# Reshaping a minibinder against a molybdopterin synthase subunit

The target is the molybdopterin synthase catalytic subunit from an Omnitrophica bacterium.

Target sequence: MTDIDKIQLRTEPYESEEARVLLDQKGCGAVLWFEGVMKEVLADGTRVSQLDWDAYQSMAIKSLNELRDRAIHEFDLKDLILIHRIDTQFPGDLIMTLGVSSERRKGAIAAIGWFMDELKQLAPLWKREKLVEGKERWVEGEPES

Starting binder: MKEEALEFVEEAMKDLRKVMPPMMVKKLVNILLRDIKEGEFVDVMEWMQLGLEYALERSKDKEKIRKYLKKAEELEEKFEELEEEEAQ

Predicted starting complex, target first:
Amino acid sequence: MTDIDKIQLRTEPYESEEARVLLDQKGCGAVLWFEGVMKEVLADGTRVSQLDWDAYQSMAIKSLNELRDRAIHEFDLKDLILIHRIDTQFPGDLIMTLGVSSERRKGAIAAIGWFMDELKQLAPLWKREKLVEGKERWVEGEPES
Amino acid sequence: MKEEALEFVEEAMKDLRKVMPPMMVKKLVNILLRDIKEGEFVDVMEWMQLGLEYALERSKDKEKIRKYLKKAEELEEKFEELEEEEAQ
Repeated sequence: MTDIDKIQLRTEPYESEEARVLLDQKGCGAVLWFEGVMKEVLADGTRVSQLDWDAYQSMAIKSLNELRDRAIHEFDLKDLILIHRIDTQFPGDLIMTLGVSSERRKGAIAAIGWFMDELKQLAPLWKREKLVEGKERWVEGEPES
Repeated sequence: MKEEALEFVEEAMKDLRKVMPPMMVKKLVNILLRDIKEGEFVDVMEWMQLGLEYALERSKDKEKIRKYLKKAEELEEKFEELEEEEAQ
């Protein structure tokens, strides 16, 4: 029941257009996109020069596909796709793209928030921040932190 | 049979913690607890197999891990048979 083509882990940059073509949008009244982009300055003023995202890939793919199946059922979606990088990014780089399609907008809106929350809890994706001063730190499972 | 599966998960997780990074253990435990709560024991055994395969490459006691893997596969097959009968 796994659809690996709809959940992808990439070890290189990708174009937003690649995500757009994955999503089945036929007959849908709502299509929503969420993009995670690397910030140079965190909320506390800390400057980050580089991100390194990593994953236990078999576990990440399985957990994310299960989350996709749940989201489609729970929110009555037509489709959901995720592309997430597991490589090195610099400020301004695209990190991940989440796309959802559905007949009505409320399901799609709710699904995006729900999926990102569940991903943080269940998916073995994590990032290491390289600070401008040269220190490194690991941050668990959150594309927005 | 659920009791046997839960005892297996508890015992095998003690050994998985020895070789898995703590944050990977946390995610695996969260997934297992969700699937157990929902009664999805085929998925529970599949997840245990993934964790045990990770440990097999890194454990000093590979024979113990192989025994766990065999048990997880046996339990998965039993749960799959039950689900097939219920779907009819």

Nothing here is measured: every structure and every effect on binding is a model's prediction.

## E38I

Binder residue E38, in helix 2, forms a salt bridge with target R70. With isoleucine there, the binder is predicted to bind far more loosely. No reliable complex emerges. The lost charge may matter, but so may isoleucine's branching next to the backbone.

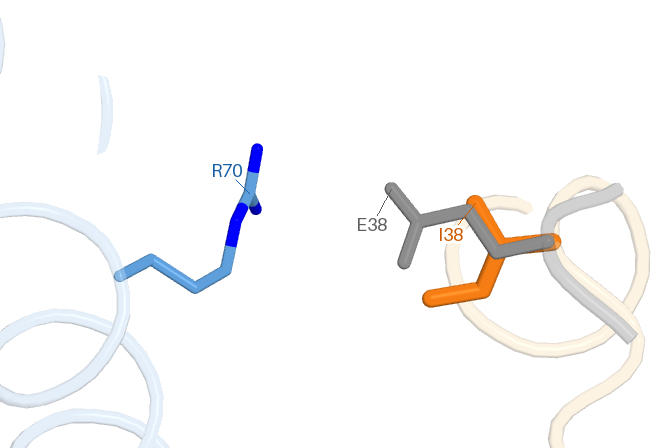
E38I near target R70, with the old side chain gray, the new one orange and target residues blue. The close-ups each come from a single predicted structure, whose polar contacts are dashed; the text follows the consensus of the predictions, so the two can differ.

## K27S

K27, also in helix 2, hydrogen-bonds to the target backbone at K120 and A123 and lies along Q121 through P124. Predicted binding improves, making this mutant the current lead. Serine hydrogen-bonds to the backbone of target L122 and touches P124, while binder M23 gains contact with target W138. A short polar residue probably lets the helix settle closer.

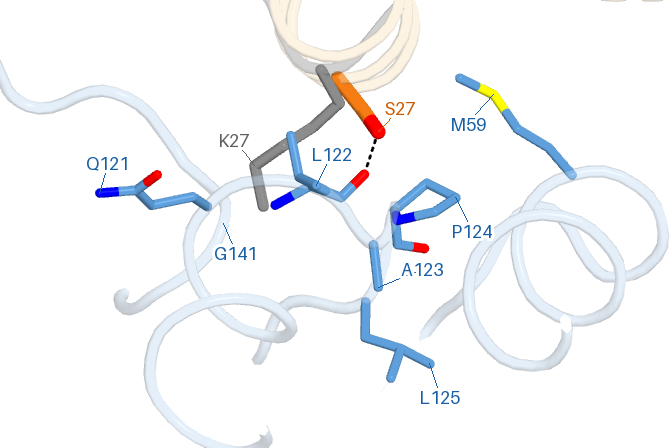
K27S beside target L122, A123 and P124.

## M23F

M23, in helix 2, rests on target W126 and W138. With phenylalanine, computed binding moves downward. The ring touches target P124, L125, W126 and G141 but loses W138, suggesting that a flexible chain fits better.

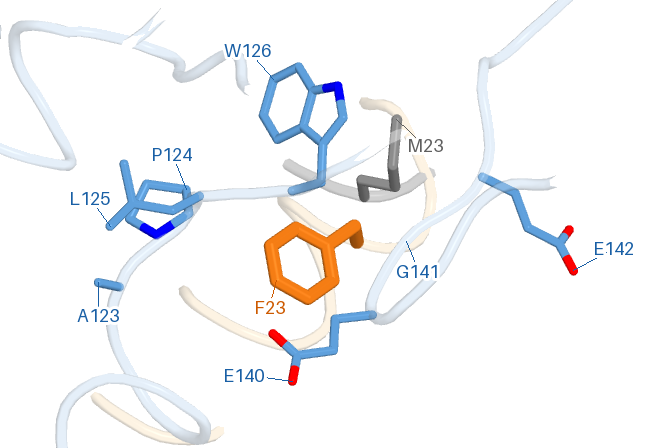
M23F near target P124, L125 and W126.

## R34T

R34, in helix 2, pairs with target E66 and leans on L122 and the like-charged R70. The threonine mutant is expected to bind much more loosely than the current lead. It has no dependable placement on the target. Losing the E66 bridge may be costly in this particular background.

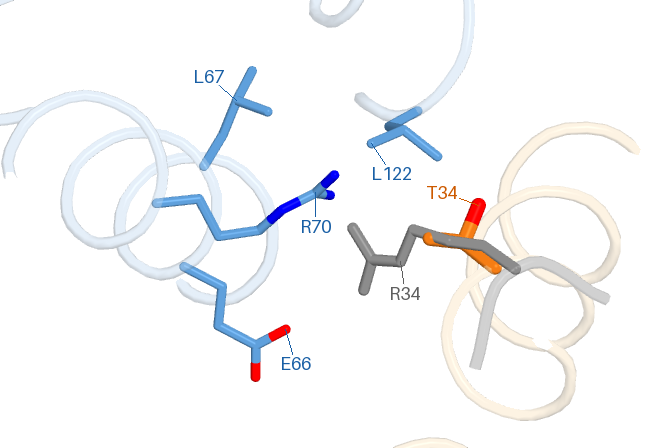
R34T among target E66, R70 and L122.

## M23Y and I31S

M23 contacts the two target tryptophans, and I31, in helix 2, sits against target L122. With both swaps, predicted binding deteriorates. Tyrosine reaches target W126 and G141, serine only grazes S63 and L122, and binder S27 loses P124. New contacts from binder D43 and L50 to target K62 apparently do not compensate. Either swap could be responsible.

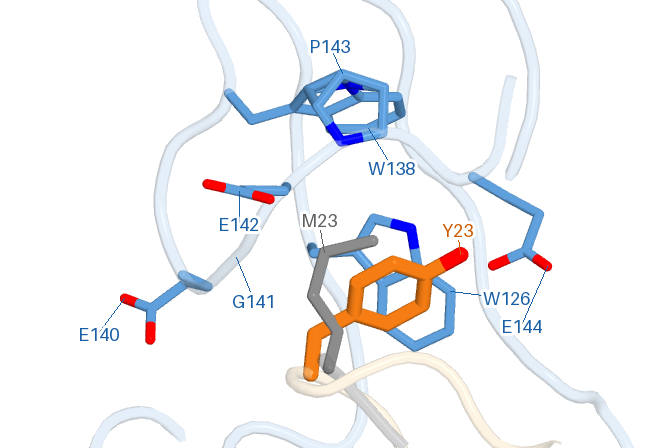
M23Y near target W126, W138 and G141.

## I31V

This swap trims one carbon from the isoleucine that meets target L122. The computed trend in binding is downward. Valine still reaches L122, and binder K26 and L50 gain contacts with target E140 and K62, respectively. The contacts do not explain the loss, though valine may fill the space less snugly.

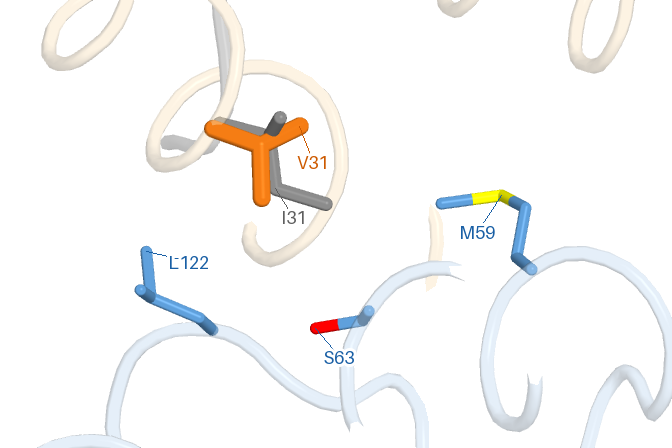
I31V among target M59, S63 and L122.

## K26Y and R34Y

K26, in helix 2, has no lasting target contact in the current lead, while R34 meets target E66, R70 and L122. With two tyrosines, the binder is predicted to hold on far more loosely. No credible complex forms. Removing R34 is a suspect, given R34T, but this mutant cannot separate the swaps.

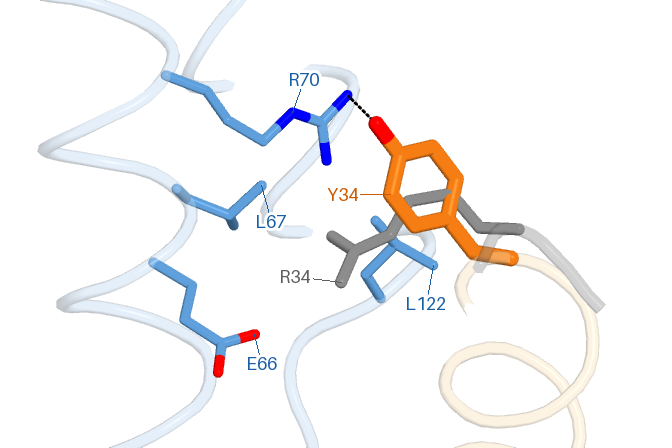
R34Y near target E66, R70 and L122.

## M24H and I31V

In helix 2, M24 lies against target Y56 and I31 against target L122. Modelled binding deteriorates sharply, and the binder's position becomes uncertain. I31V alone costs less, so histidine probably adds to the damage, perhaps by replacing a pliable nonpolar chain with a polar ring.

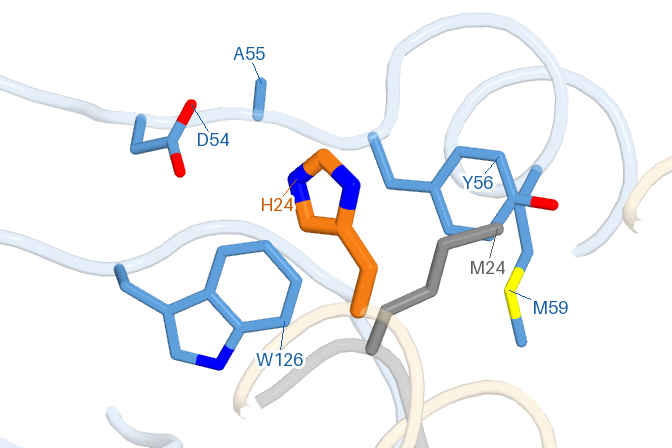
M24H near target Y56, M59 and W126.

## M23R and D43S

M23 touches target W126 and W138, while D43, in helix 3, sits near the like-charged target E66. Predicted binding moves upward, and both swaps join K27S in the current lead. Arginine keeps contact with W126 and adds a salt bridge to target E140. Serine just brushes E66, with no charge to repel it. Either change could account for the gain.

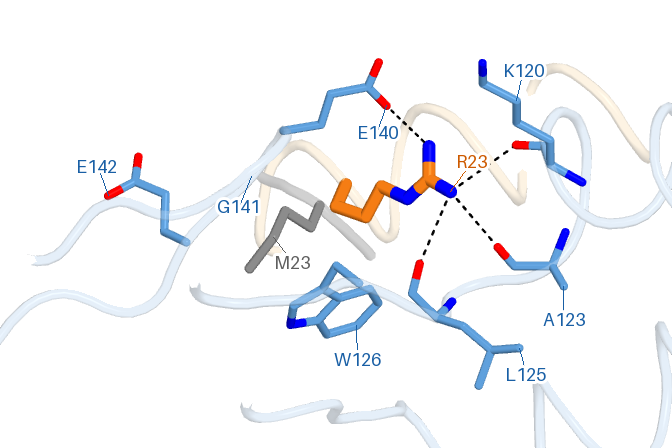
M23R near target W126 and E140.

## G51A

G51, in helix 3, makes no consistent contact with the target. The alanine mutant is predicted to bind about as before and is not kept. Alanine makes no steady contact either, so its methyl group seems to add little.

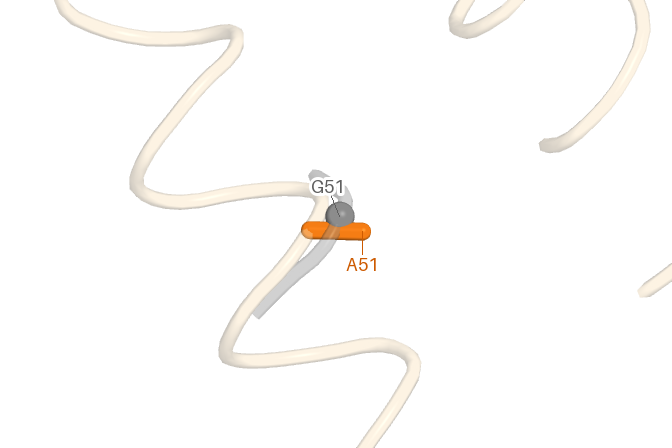
G51A, with no target residue close enough to be drawn.

## S27T and W47F

S27 touches target P124. W47, in helix 3, covers target M59, K62, S63 and E66 and hydrogen-bonds to E66. Computed binding improves, and this mutant becomes the current lead.

Threonine spans target L122, A123 and P124, and phenylalanine covers the same residues as tryptophan without the hydrogen bond. Binder S43 now bonds to E66, and binder I31 reaches M59 and S63, although binder M24 loses M59. The helices seem to seat more closely, but neither swap can be credited alone.

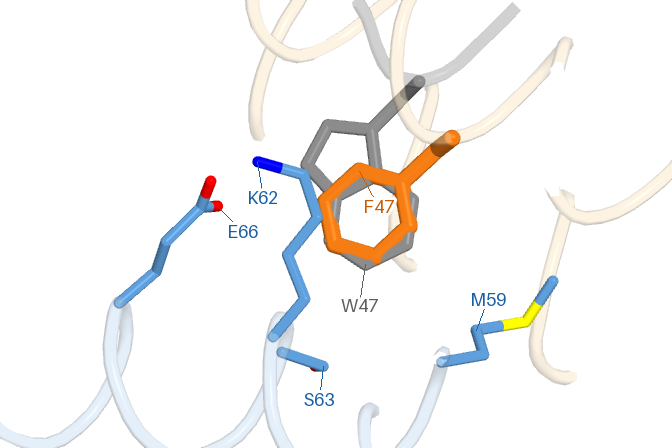
W47F against target M59, K62, S63 and E66.

## E38L

E38 now both lies against target R70 and forms a salt bridge with it. With leucine, predicted binding shows no clear shift, and the current lead stays. Leucine keeps the contact without the charge, so the bridge looks dispensable here. The contrast with E38I could reflect side-chain shape or the swaps adopted since.

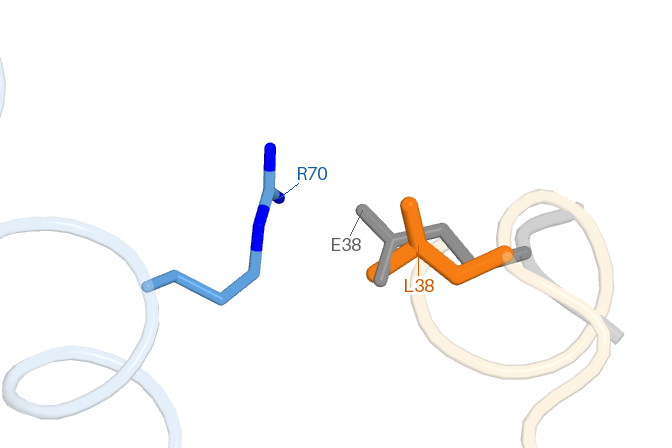
E38L beside target R70.

## D35N

D35, in helix 2, places a negative charge near target E66. With asparagine, the binder is expected to bind more tightly, and the swap enters the current lead. The amide hydrogen-bonds to E66. A likely repulsion thus becomes an attraction with almost no change in size.

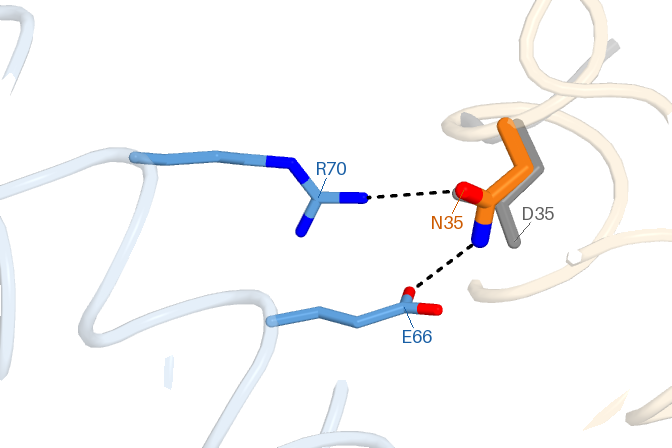
D35N near target E66 and R70.

## L50A

L50, in helix 3, nestles against target S58 and M59, and its backbone hydrogen-bonds to target Y56. With alanine, predicted binding deteriorates greatly. The backbone bond survives, but the side-chain contacts vanish and binder I31 loses target S63. Binder T27 gains a hydrogen bond to target W126, which apparently cannot replace leucine's nonpolar bulk.

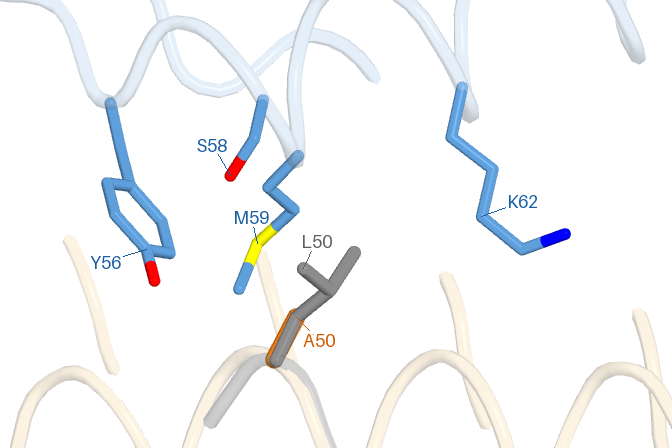
L50A near target Y56, S58 and M59.

## R34V

R34 now pairs with target E118, touches L122 and remains near R70. With valine, computed binding stays about level, so the lead keeps arginine. Valine retains L122, while binder E38 stops resting on R70. Losing a salt bridge and a repulsion may cancel out. The contrast with R34T could come from valine's nonpolar character or from the changed background.

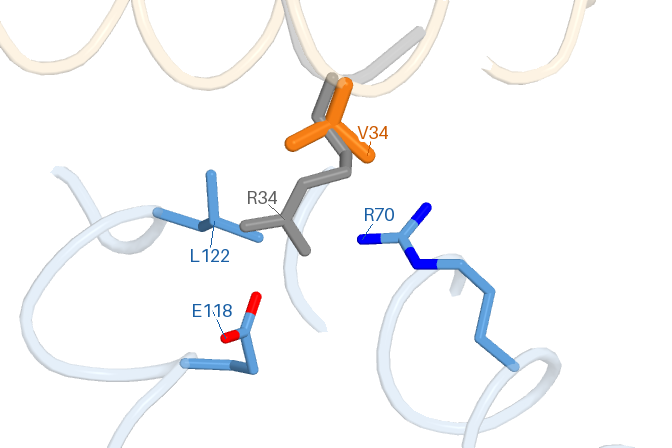
R34V among target R70, E118 and L122.

## M24N

M24 lies against target Y56 and W126. The asparagine mutant is predicted to bind more loosely. It keeps W126 but loses Y56, probably because a short polar chain cannot span both rings.

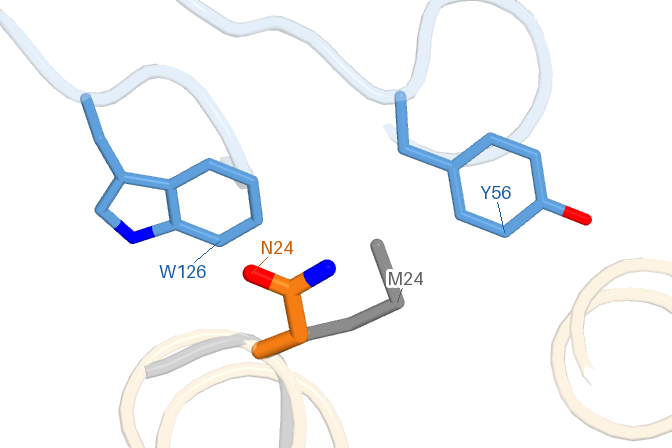
M24N near target Y56 and W126.

## N30F and F47A

N30, in helix 2, hydrogen-bonds to the backbone of target Q121, and F47 covers target M59, K62, S63 and E66. Modelled binding deteriorates steeply, with no trustworthy complex. Phenylalanine cannot make asparagine's hydrogen bond, and alanine cannot cover a broad patch, so either swap could be the cause.

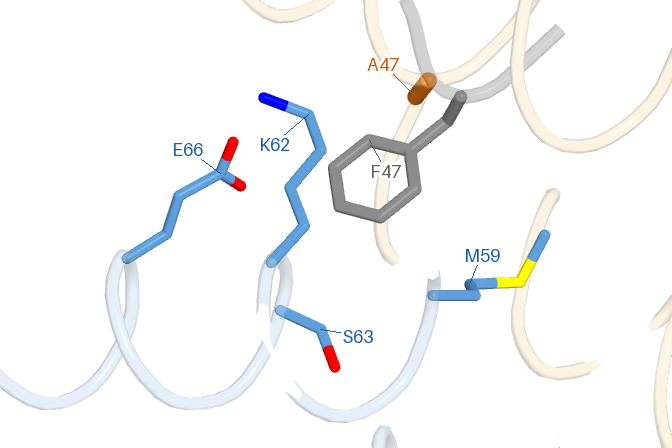
F47A near target M59, K62, S63 and E66.

## F47Q

Here glutamine alone replaces the ring covering target M59, K62, S63 and E66. Predicted binding heads downward, and the mutant is set aside. Glutamine touches only K62, which suggests that this patch needs a broad nonpolar face.

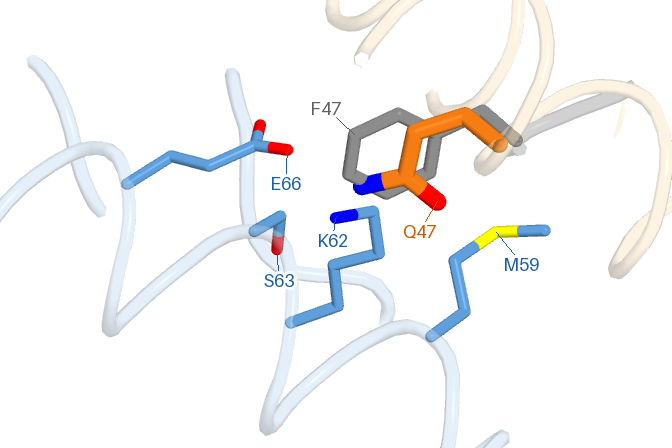
F47Q near target M59, K62, S63 and E66.

## The resulting design

The best design overall is the D35N mutant, which carries M23R, K27T, D35N, D43S and W47F relative to the start. It is predicted to bind far better than the starting binder, with a confidently modelled interface.

Final binder: MKEEALEFVEEAMKDLRKVMPPRMVKTLVNILLRNIKEGEFVSVMEFMQLGLEYALERSKDKEKIRKYLKKAEELEEKFEELEEEEAQ

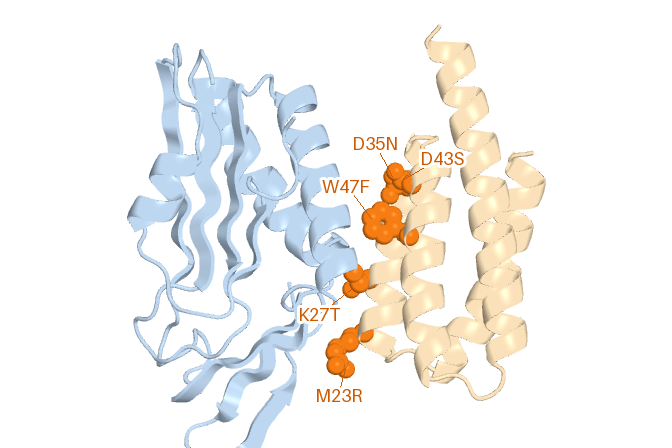
The final complex, with the target pale blue, the binder pale orange and side chains that differ from the start as orange spheres.

## What this target wants

The predictions favor a nonpolar core on binder helices 2 and 3. Leucine at 50 covers target S58 and M59, an aromatic ring at 47 covers M59, K62, S63 and E66, and isoleucine at 31 reaches M59, S63 and L122. Methionine at 24 spans target Y56 and W126. Smaller or more polar replacements at these positions generally lower predicted binding.

Around that core, the models favor a small hydroxyl-bearing residue at 27, against target L122 through P124, and neutral hydrogen-bonding residues at 35 and 43, facing target E66. Arginine at 23, adopted together with S43, ends up resting on target W126 and W138 and pairing with target D54. Binder N30 and E46 bond to target Q121 and K62, respectively, though neither is tested alone.

The salt bridges from binder positions 34 and 38 appear optional in the later leads, but other swaps there are heavily penalized in earlier ones, so these positions call for care. The predictions argue against aromatic rings at 23, negative charge beside target E66, and hollowing out the nonpolar core.